Designing a minibinder against Prevotella 3-hydroxyacyl-ACP dehydratase

This site on 3-hydroxyacyl-ACP dehydratase from Prevotella posed a mixed chemical problem. Nonpolar side chains from helices and loops lay beside strands bearing charged residues and polar backbone groups. A binder had to cover the greasy surface without leaving buried polar atoms short of hydrogen bonds.

Target sequence: MILQNQLYTISDHKTEGGKDIFTVALNPECFIYKAHFPGNPITPGVCIVQTCAELLGEITGKKMEIIAAKDIKFLNVLSPLTTATVDFAFSAVASDGDNTTAKISVTDGNEVFATVAFTCSAH

Starting binder, 74 residues: GLREAFKRLIKVTKKNEDEYPEYKERVARMERIFNSGDLDLEKLLAIFGADAPKRTVPSEVMLAMLQFLRELLN

Backbone model:
Amino acid sequence: MILQNQLYTISDHKTEGGKDIFTVALNPECFIYKAHFPGNPITPGVCIVQTCAELLGEITGKKMEIIAAKDIKFLNVLSPLTTATVDFAFSAVASDGDNTTAKISVTDGNEVFATVAFTCSAH
Amino acid sequence: GLREAFKRLIKVTKKNEDEYPEYKERVARMERIFNSGDLDLEKLLAIFGADAPKRTVPSEVMLAMLQFLRELLN
């Protein structure tokens, strides 16, 4: 994992109807926000997707590498200054051999910040 | 390593300039940093840009960005 406990921490993990929901706290002091952008911290979209893969690793108990990315959309700006905690809600998690596909909605209950669909390989 | 991941990110981003004209300036910035040899962490993190357009990011660009991110932070 490269972002957990730097960019974000997991503050809650629950399962509703067999689907995993992680609540993460964003760290406004993370060095990434210094660069992206000074005085205006914005979570990079690539970091949102990488976080999805790291959380999928929590679900599967395996290190996950993203090998295919489909239908990735960034809908609203996710700033740690306006959104302290955010939910990563997993759906359609399915494994076929070493490959796992997943769909994730990234939301604070008011806005949807991103929707992610991807395939990861276990290592 | 990091240089190979950065080079690939530049290549795939450039390939998408026709559909994503805003990538043209990003590619120019990336090429200047790459050719300077000064791979400063803060400059490289700023490349990712603000991702709030309500449209799909091209898959190959996202994969190249993810590989670049992993190399940059490792």
């Amino acid at each position: 994992m490269i972002l957990q406990n730097q960019l974000y921490t997991i503050s809650d993990h629950k399962t509703e109807g067999g689907k995993d929901i992680f609540t993460v706290a964003l760290n406004p002091e993370c060095f990434i926000y210094k660069a992206h952008f000074p005085g205006n911290p914005i979570t990079p979209g690539v970091c949102i997707v990488q976080t999805c893969a790291e959380l999928l690793g929590e679900i599967t108990g395996k290190k996950m590498e993203i090998i295919a990315a489909k239908d990735i959309k960034f809908l609203n700006v996710l700033s740690p200054l306006t959104t302290a905690t955010v939910d990563f809600a997993f759906s359609a998690v399915a494994s076929d051999g070493d490959n796992t596909t997943a769909k994730i909605s990234v939301t604070d209950g008011n806005e949807v910040f991103a929707t992610v669909a991807f395939t990861c390989s276990a290592h | 390593g990091l240089r190979e991941a950065f080079k690939r990110l530049i290549k795939v981003t450039k390939k998408n300039e026709d559909e994503y004209p805003e990538y043209k300036e990003r590619v120019a910035r990336m090429e200047r940093i790459f050719n300077s040899g000064d791979l400063d962490l803060e400059k490289l993190l700023a490349i990712f840009g603000a991702d709030a357009p309500k449209r799909t990011v091209p898959s190959e660009v996202m994969l190249a960005m993810l590989q670049f991110l992993r190399e940059l932070l490792n």

Every structure here, and every gain, loss or lack of change in binding, was computed rather than measured. Target residues are always labelled as such, and all others belong to the binder. The starting design met the target through helix 3, helix 4 and the long loop between them. Each trial made swaps in the parent sequence, meaning the best design up to that point.

1. A50->E/T56->I/L66->P was predicted to impair binding severely. L66 in helix 4 had nestled against target V46, V49, Q50 and I66, while loop residues A50 and T56 only grazed the surface. The variant could not be placed reliably. Proline would both remove packing and disrupt the helix, making it the likeliest cause, although it was not tested alone.

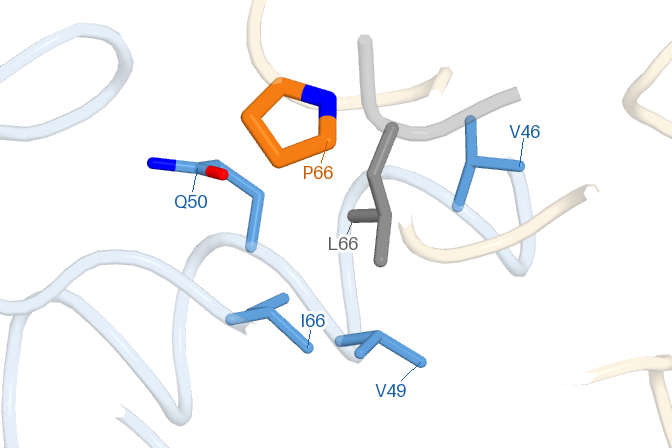
L66->P beside target V46, V49, Q50 and I66, with the old side chain gray, the new one orange and target residues blue. The close-ups each come from a single predicted structure, whose polar contacts are dashed; the description keeps to bonds found in a majority of the models.

2. L45->D/A52->I/S59->N was expected to reduce affinity sharply. In helix 3, L45 had covered target F31, I32 and A35, whereas aspartate lay against target F37 instead. A charge probably suited that nonpolar patch poorly. N59 kept the hydrogen bond to the backbone of target A69 and I52 remained peripheral, but V57 lost its backbone pairing with target I72.

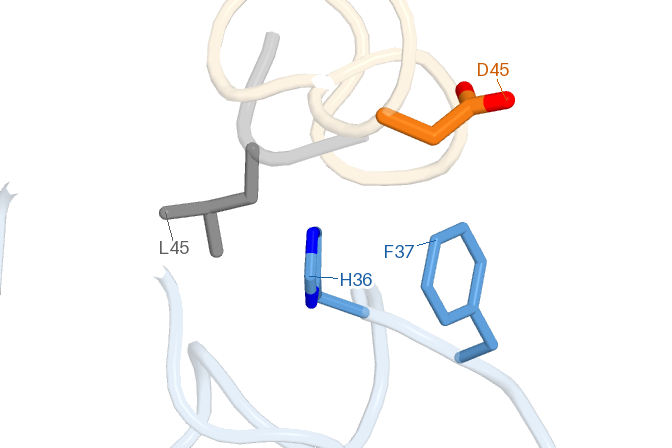
L45->D near target H36 and F37, with the old binder laid onto the new pose.

3. For A50->M/M62->W/L69->D, the prediction was greatly impaired binding. In helix 4, M62 had sat among target V46, V49, A69, I72 and F74, and L69 against target I2, V46, C47 and Q50. No dependable complex emerged. Tryptophan may have been too large for the first site, and aspartate too costly to bury in the second.

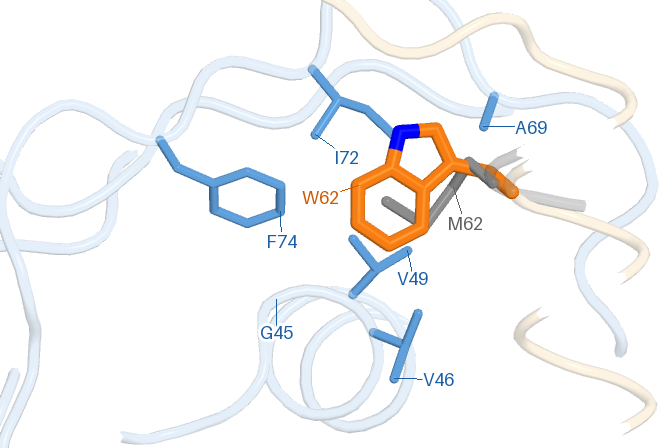
M62->W among target V46, V49, A69, I72 and F74.

4. M62->K/L66->Q was expected to reduce affinity by a wide margin. The original side chains, a turn apart on helix 4, had shared target V46 and V49. Their replacements gave no trustworthy binding geometry. Both lysine and glutamine fit well in helices, so lost hydrophobic packing seemed a better explanation than a broken helix.

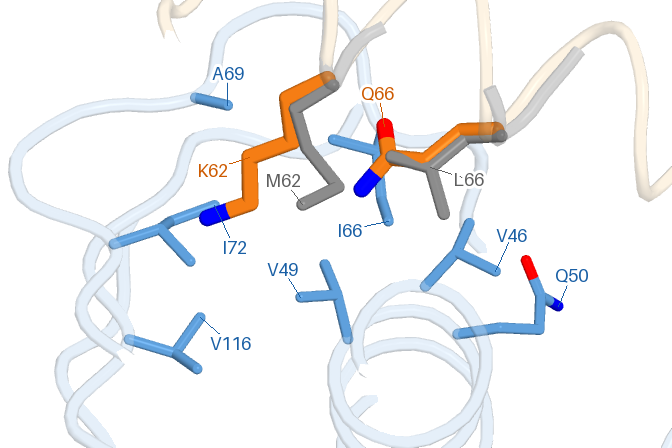
M62->K/L66->Q laid onto the earlier design's pose, near target V46, V49, Q50, I66, A69 and I72.

5. E42->S/P53->I was predicted to improve binding, and both swaps entered the parent sequence. Loop residue P53 had only brushed target F74, but I53 formed a backbone-to-backbone hydrogen bond with it. Removing proline frees an amide NH and relaxes the backbone, which plausibly helped the loop pair with the target strand. Nearby, the F48 backbone bonded to target H36, A50 reached target I42 and A52 met target N76. In helix 3, S42 largely gave up the glutamate's contact with target A35, and its own contribution was not isolated.

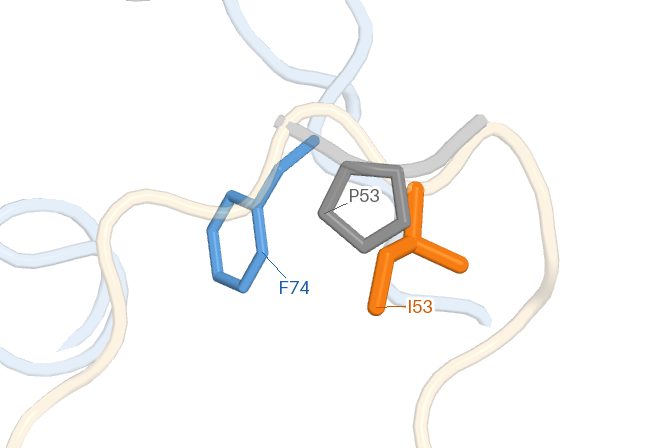
P53->I next to target F74.

6. L45->I/L63->Y/L69->F was predicted to impair binding heavily. I45 still covered its patch, Y63 kept target I67 but left target A68, and F69 extended to target L3 and I32. Meanwhile F48 lost target P44, K54 lost target L75 and M65 lost target V46. The larger rings on helix 4 may have made their contacts at the expense of seating the rest of the binder.

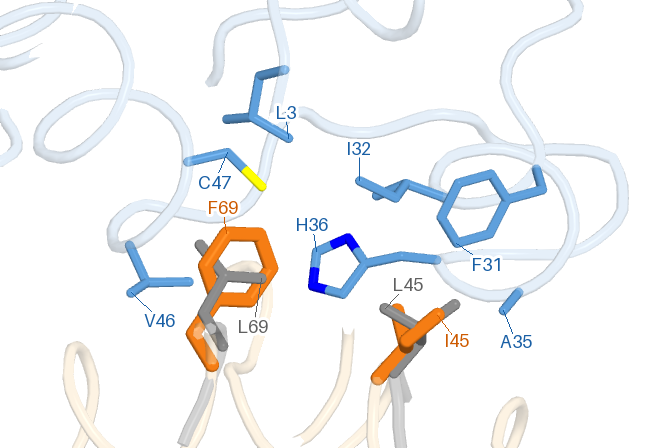
L69->F and L45->I with target L3, F31, I32, A35, V46 and C47.

7. A large reduction in affinity was expected from L45->K/A52->N. Lysine retained target F31 and A35 but lost target I32, while N52 withdrew from target L75 and N76. The backbone bond between I53 and target F74 also disappeared. Either a charge on the hydrophobic patch or a displaced loop could have been responsible.

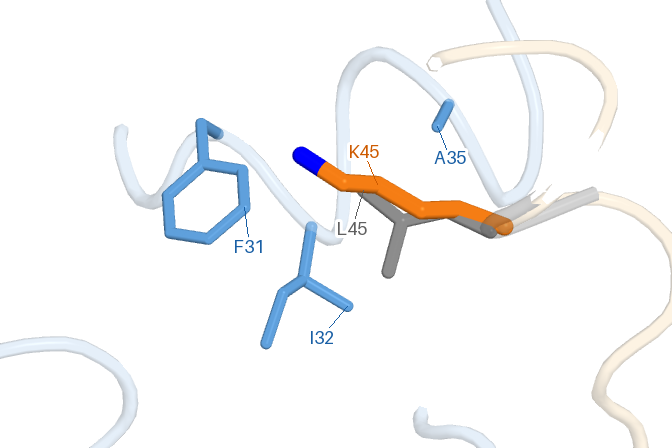
L45->K facing target F31, I32 and A35.

8. T56->Y/S59->H was predicted to impair binding. Tyrosine lay against target D71 and K73 but lacked the threonine's hydrogen bond to that aspartate. H59 still bonded to the backbone of target A69. The loop traded contacts, with D51 gaining a bond to target G45 as F48 lost its bond to target H36 and A50 left target F37 and I42. The exchange apparently cost more than it returned.

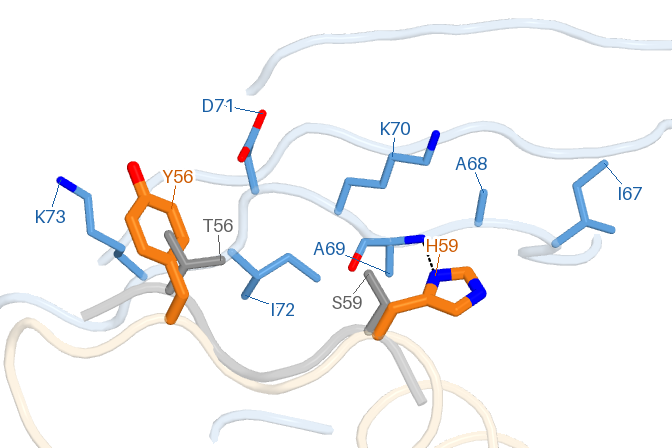
T56->Y/S59->H along target A68, A69, D71 and K73.

9. M30->R/F48->L/R55->K was expected to enhance affinity, and this variant became the parent sequence. L48 kept the packing against target P44 and V46, though not the backbone bond to target H36. New main-chain hydrogen bonds joined G49 to target G45 and K54 to target F74, while L41 left target F31 and A50 left target F37. The smaller leucine may have let the loop settle closer. Position 30 in helix 2 made no lasting contact and position 55 stayed marginal, but indirect effects from either remained possible.

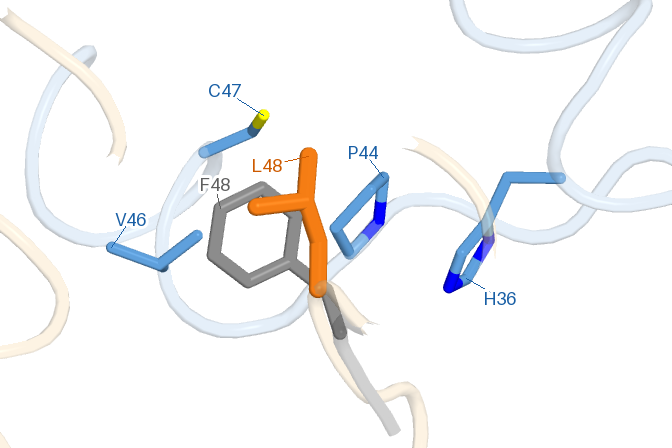
F48->L beside target H36, P44, V46 and C47.

10. S59->T/L69->F/L73->Y was predicted to impair binding badly. T59 preserved the bond to target A69. At the far end of helix 4, both leucines had touched target I2 and neither aromatic replacement did, although F69 picked up target L3. L66 also lost target Q50. As in trial 6, added bulk may have shifted the helix, though F69 again came with other swaps.

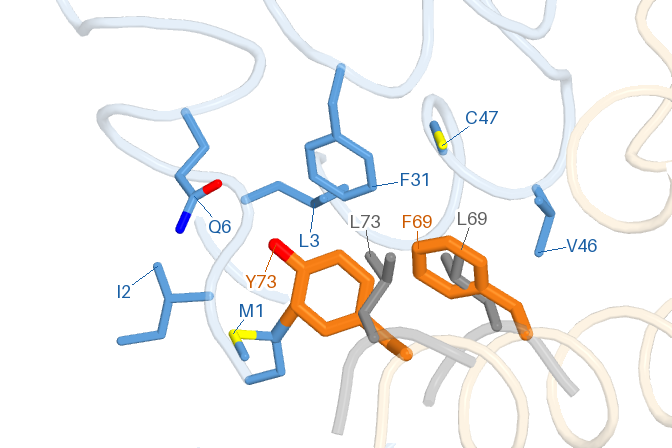
L69->F/L73->Y near target I2, L3, F31, V46 and C47.

11. With L45->I/G49->S, affinity was expected to fall. Isoleucine held the same target residues as leucine. S49 kept the backbone bond to target H36 but lost the one to target G45, and A50 and A52 slipped from target I42 and L75, respectively. Glycine may have allowed a close approach or backbone angle that serine could not match.

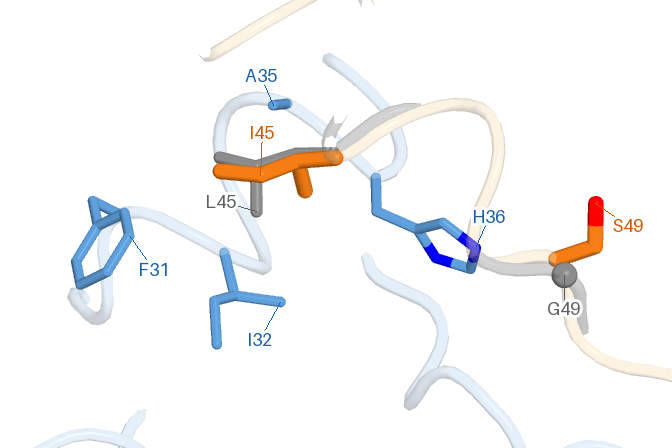
L45->I/G49->S with target F31, I32, A35 and H36.

12. L45->I/I47->Q/T56->K left predicted binding about the same, so the parent sequence was kept. I45 covered the usual patch, and position 47 in helix 3 had no persistent contact before or after. K56 exchanged the hydrogen bond to target D71 for one to the backbone of target K70, and rested against target D71 and K73. That may have offset losses in the loop, including the bond from G49 to target G45.

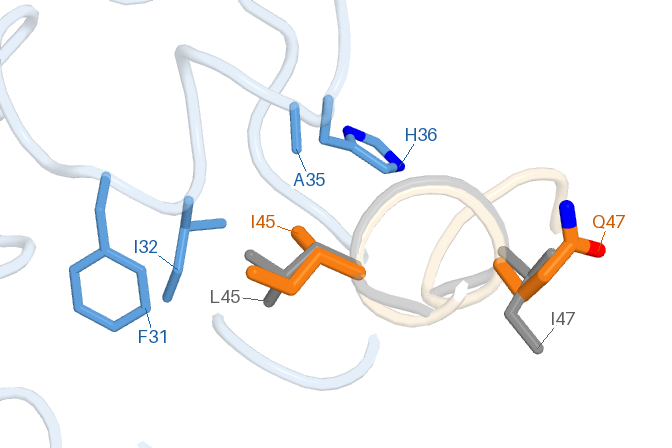
L45->I/I47->Q beside target F31, I32, A35 and H36.

13. L45->I/I47->Q was expected to leave affinity essentially unchanged and was not carried forward. Target F31, I32 and A35 remained covered, and Q47 made no steady contact. The comparison with trial 12 suggested that K56 had rearranged the loop at little net cost. The apparent tolerance for isoleucine also pointed to G49->S as the likelier liability in trial 11.

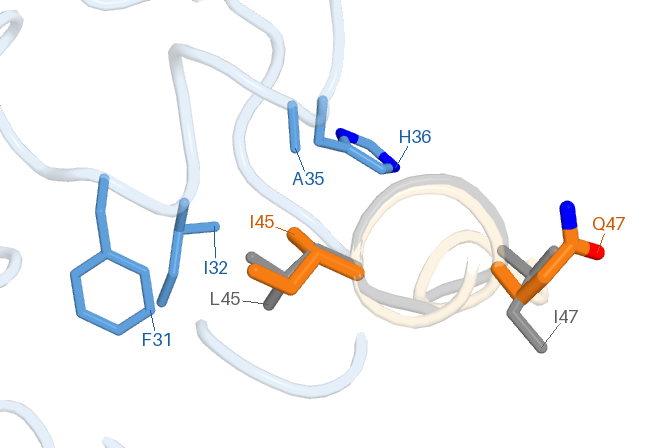
L45->I/I47->Q with target F31, I32, A35 and H36.

14. L45->Q/A52->V/K54->L was predicted to impair binding greatly. Glutamine lost target I32, as aspartate and lysine had. V52 touched target V77 in place of target L75 and N76, and L54 no longer paired with the backbone of target F74. The bonds from G49 to target G45 and T56 to target D71 went too, suggesting that helix 3 and the loop had both loosened.

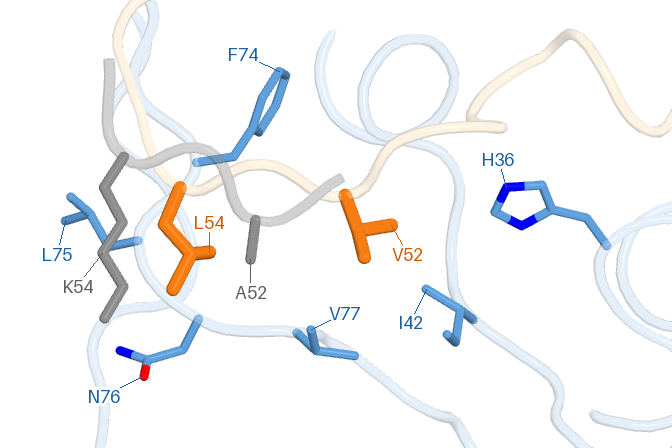
A52->V/K54->L near target F74, L75, N76 and V77, with the old binder laid onto the new pose.

15. A52->V/T56->K was neutral for predicted binding, and the parent sequence stood. V52 left target L75 and N76, while K56 again bonded to the backbone of target K70. G49 and I53 lost their pairing with target G45 and F74, respectively, but D51 engaged both of those residues, perhaps in compensation. Valine alone therefore seemed an unlikely explanation for trial 14.

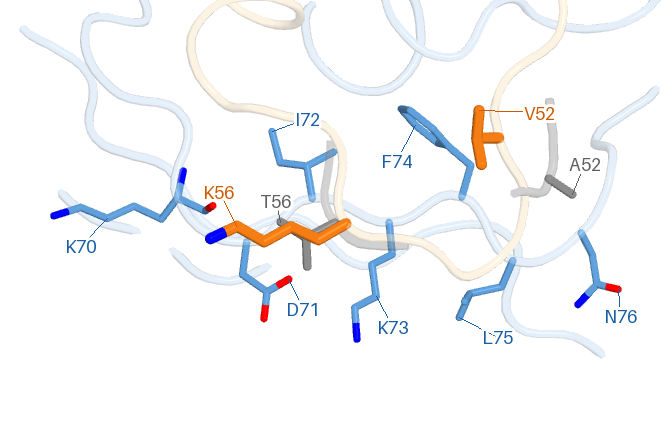
T56->K and A52->V along target K70, D71, K73, F74, L75 and N76.

16. L45->F/D51->N was expected to reduce affinity. Phenylalanine still reached target F31, I32 and A35, and N51, like the aspartate, made only glancing contact. Elsewhere, K54 lost its backbone bond to target F74, A52 left target L75 and L69 left target I2. The ring may have nudged the binder aside, or the missing negative charge may have mattered.

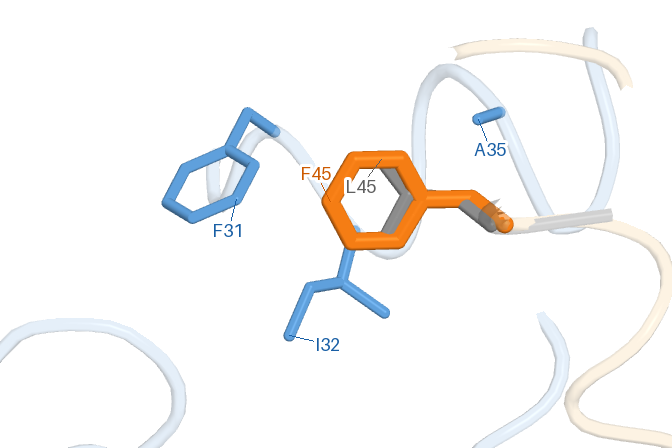
L45->F against target F31, I32 and A35.

17. G49->F/K55->V/M62->Y was predicted to impair binding drastically. The G49 backbone had bonded to target H36 and G45, M62 had occupied the space between target V49, A69, I72 and F74, and K55 had been peripheral. The variant had no credible bound arrangement. Crowding by rings at closely fitted positions was a reasonable inference.

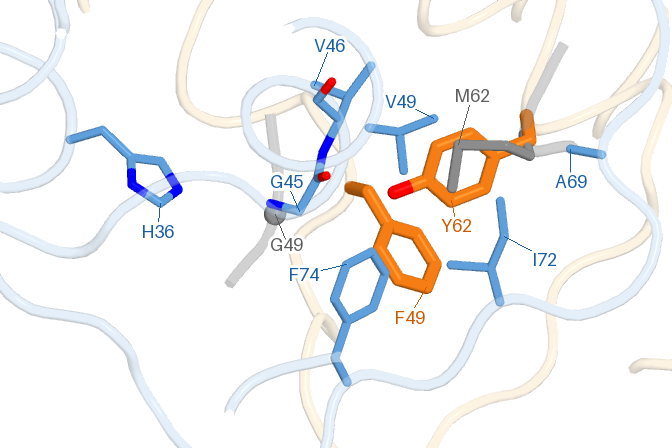
M62->Y and G49->F among target H36, G45, V49, A69, I72 and F74.

18. Reduced affinity was expected for L48->V/D51->N. Valine still touched target P44 and V46, and N51 still skimmed target F74. A52 lost target L75 while L41 regained target F31, so the contacts did not clearly explain the result. D51->N was shared with trial 16, which raised suspicion without isolating it.

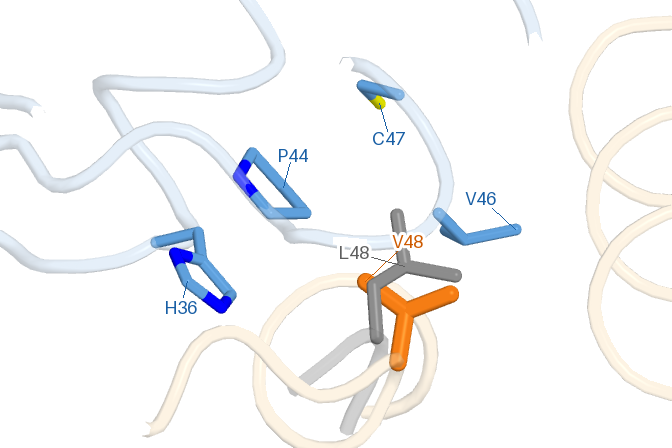
L48->V beside target H36, P44, V46 and C47.

The best design overall came from trial 9 and carried M30->R/E42->S/F48->L/P53->I/R55->K. It was predicted to bind far better than the start, with a confidently modelled interface.

Final sequence: GLREAFKRLIKVTKKNEDEYPEYKERVARRERIFNSGDLDLSKLLAILGADAIKKTVPSEVMLAMLQFLRELLN

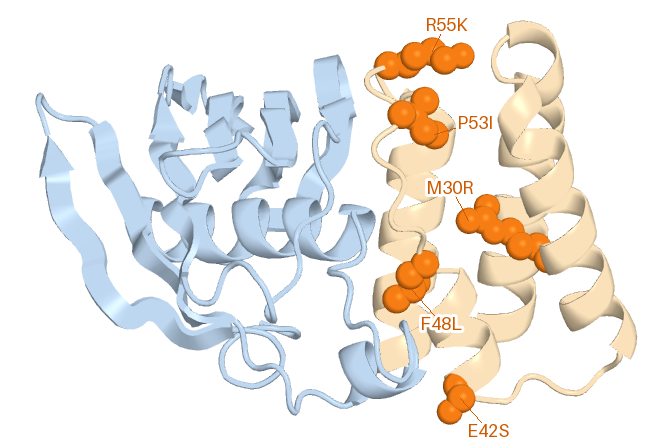
The whole final complex, with the target pale blue, the binder pale orange and side chains that differ from the start as orange spheres.

The predictions favored a loop able to hydrogen-bond through its backbone: G49 with target H36 and G45, I53 and K54 with target F74, and V57 with target I72. Both predicted improvements added bonds of this kind. The preferred loop had leucine at 48 over target P44 and V46, glycine at 49, aspartate at 51 and isoleucine in place of proline at 53. Position 56 accepted threonine or lysine, each with a hydrogen-bond partner, and S59 bonded to target A69 at the start of helix 4.

Around that loop, the predictions favored medium-sized, nonaromatic hydrophobic side chains. Leucine or isoleucine at 45 covered target F31, I32 and A35, while M62, L66, L69 and L73 formed a stripe running from target I72 and F74 across target V46 and V49 to target I2. The things to avoid were charged or polar residues at these anchors, proline within helix 4 and aromatic enlargement along that stripe, with the caution that each was seen only alongside other swaps.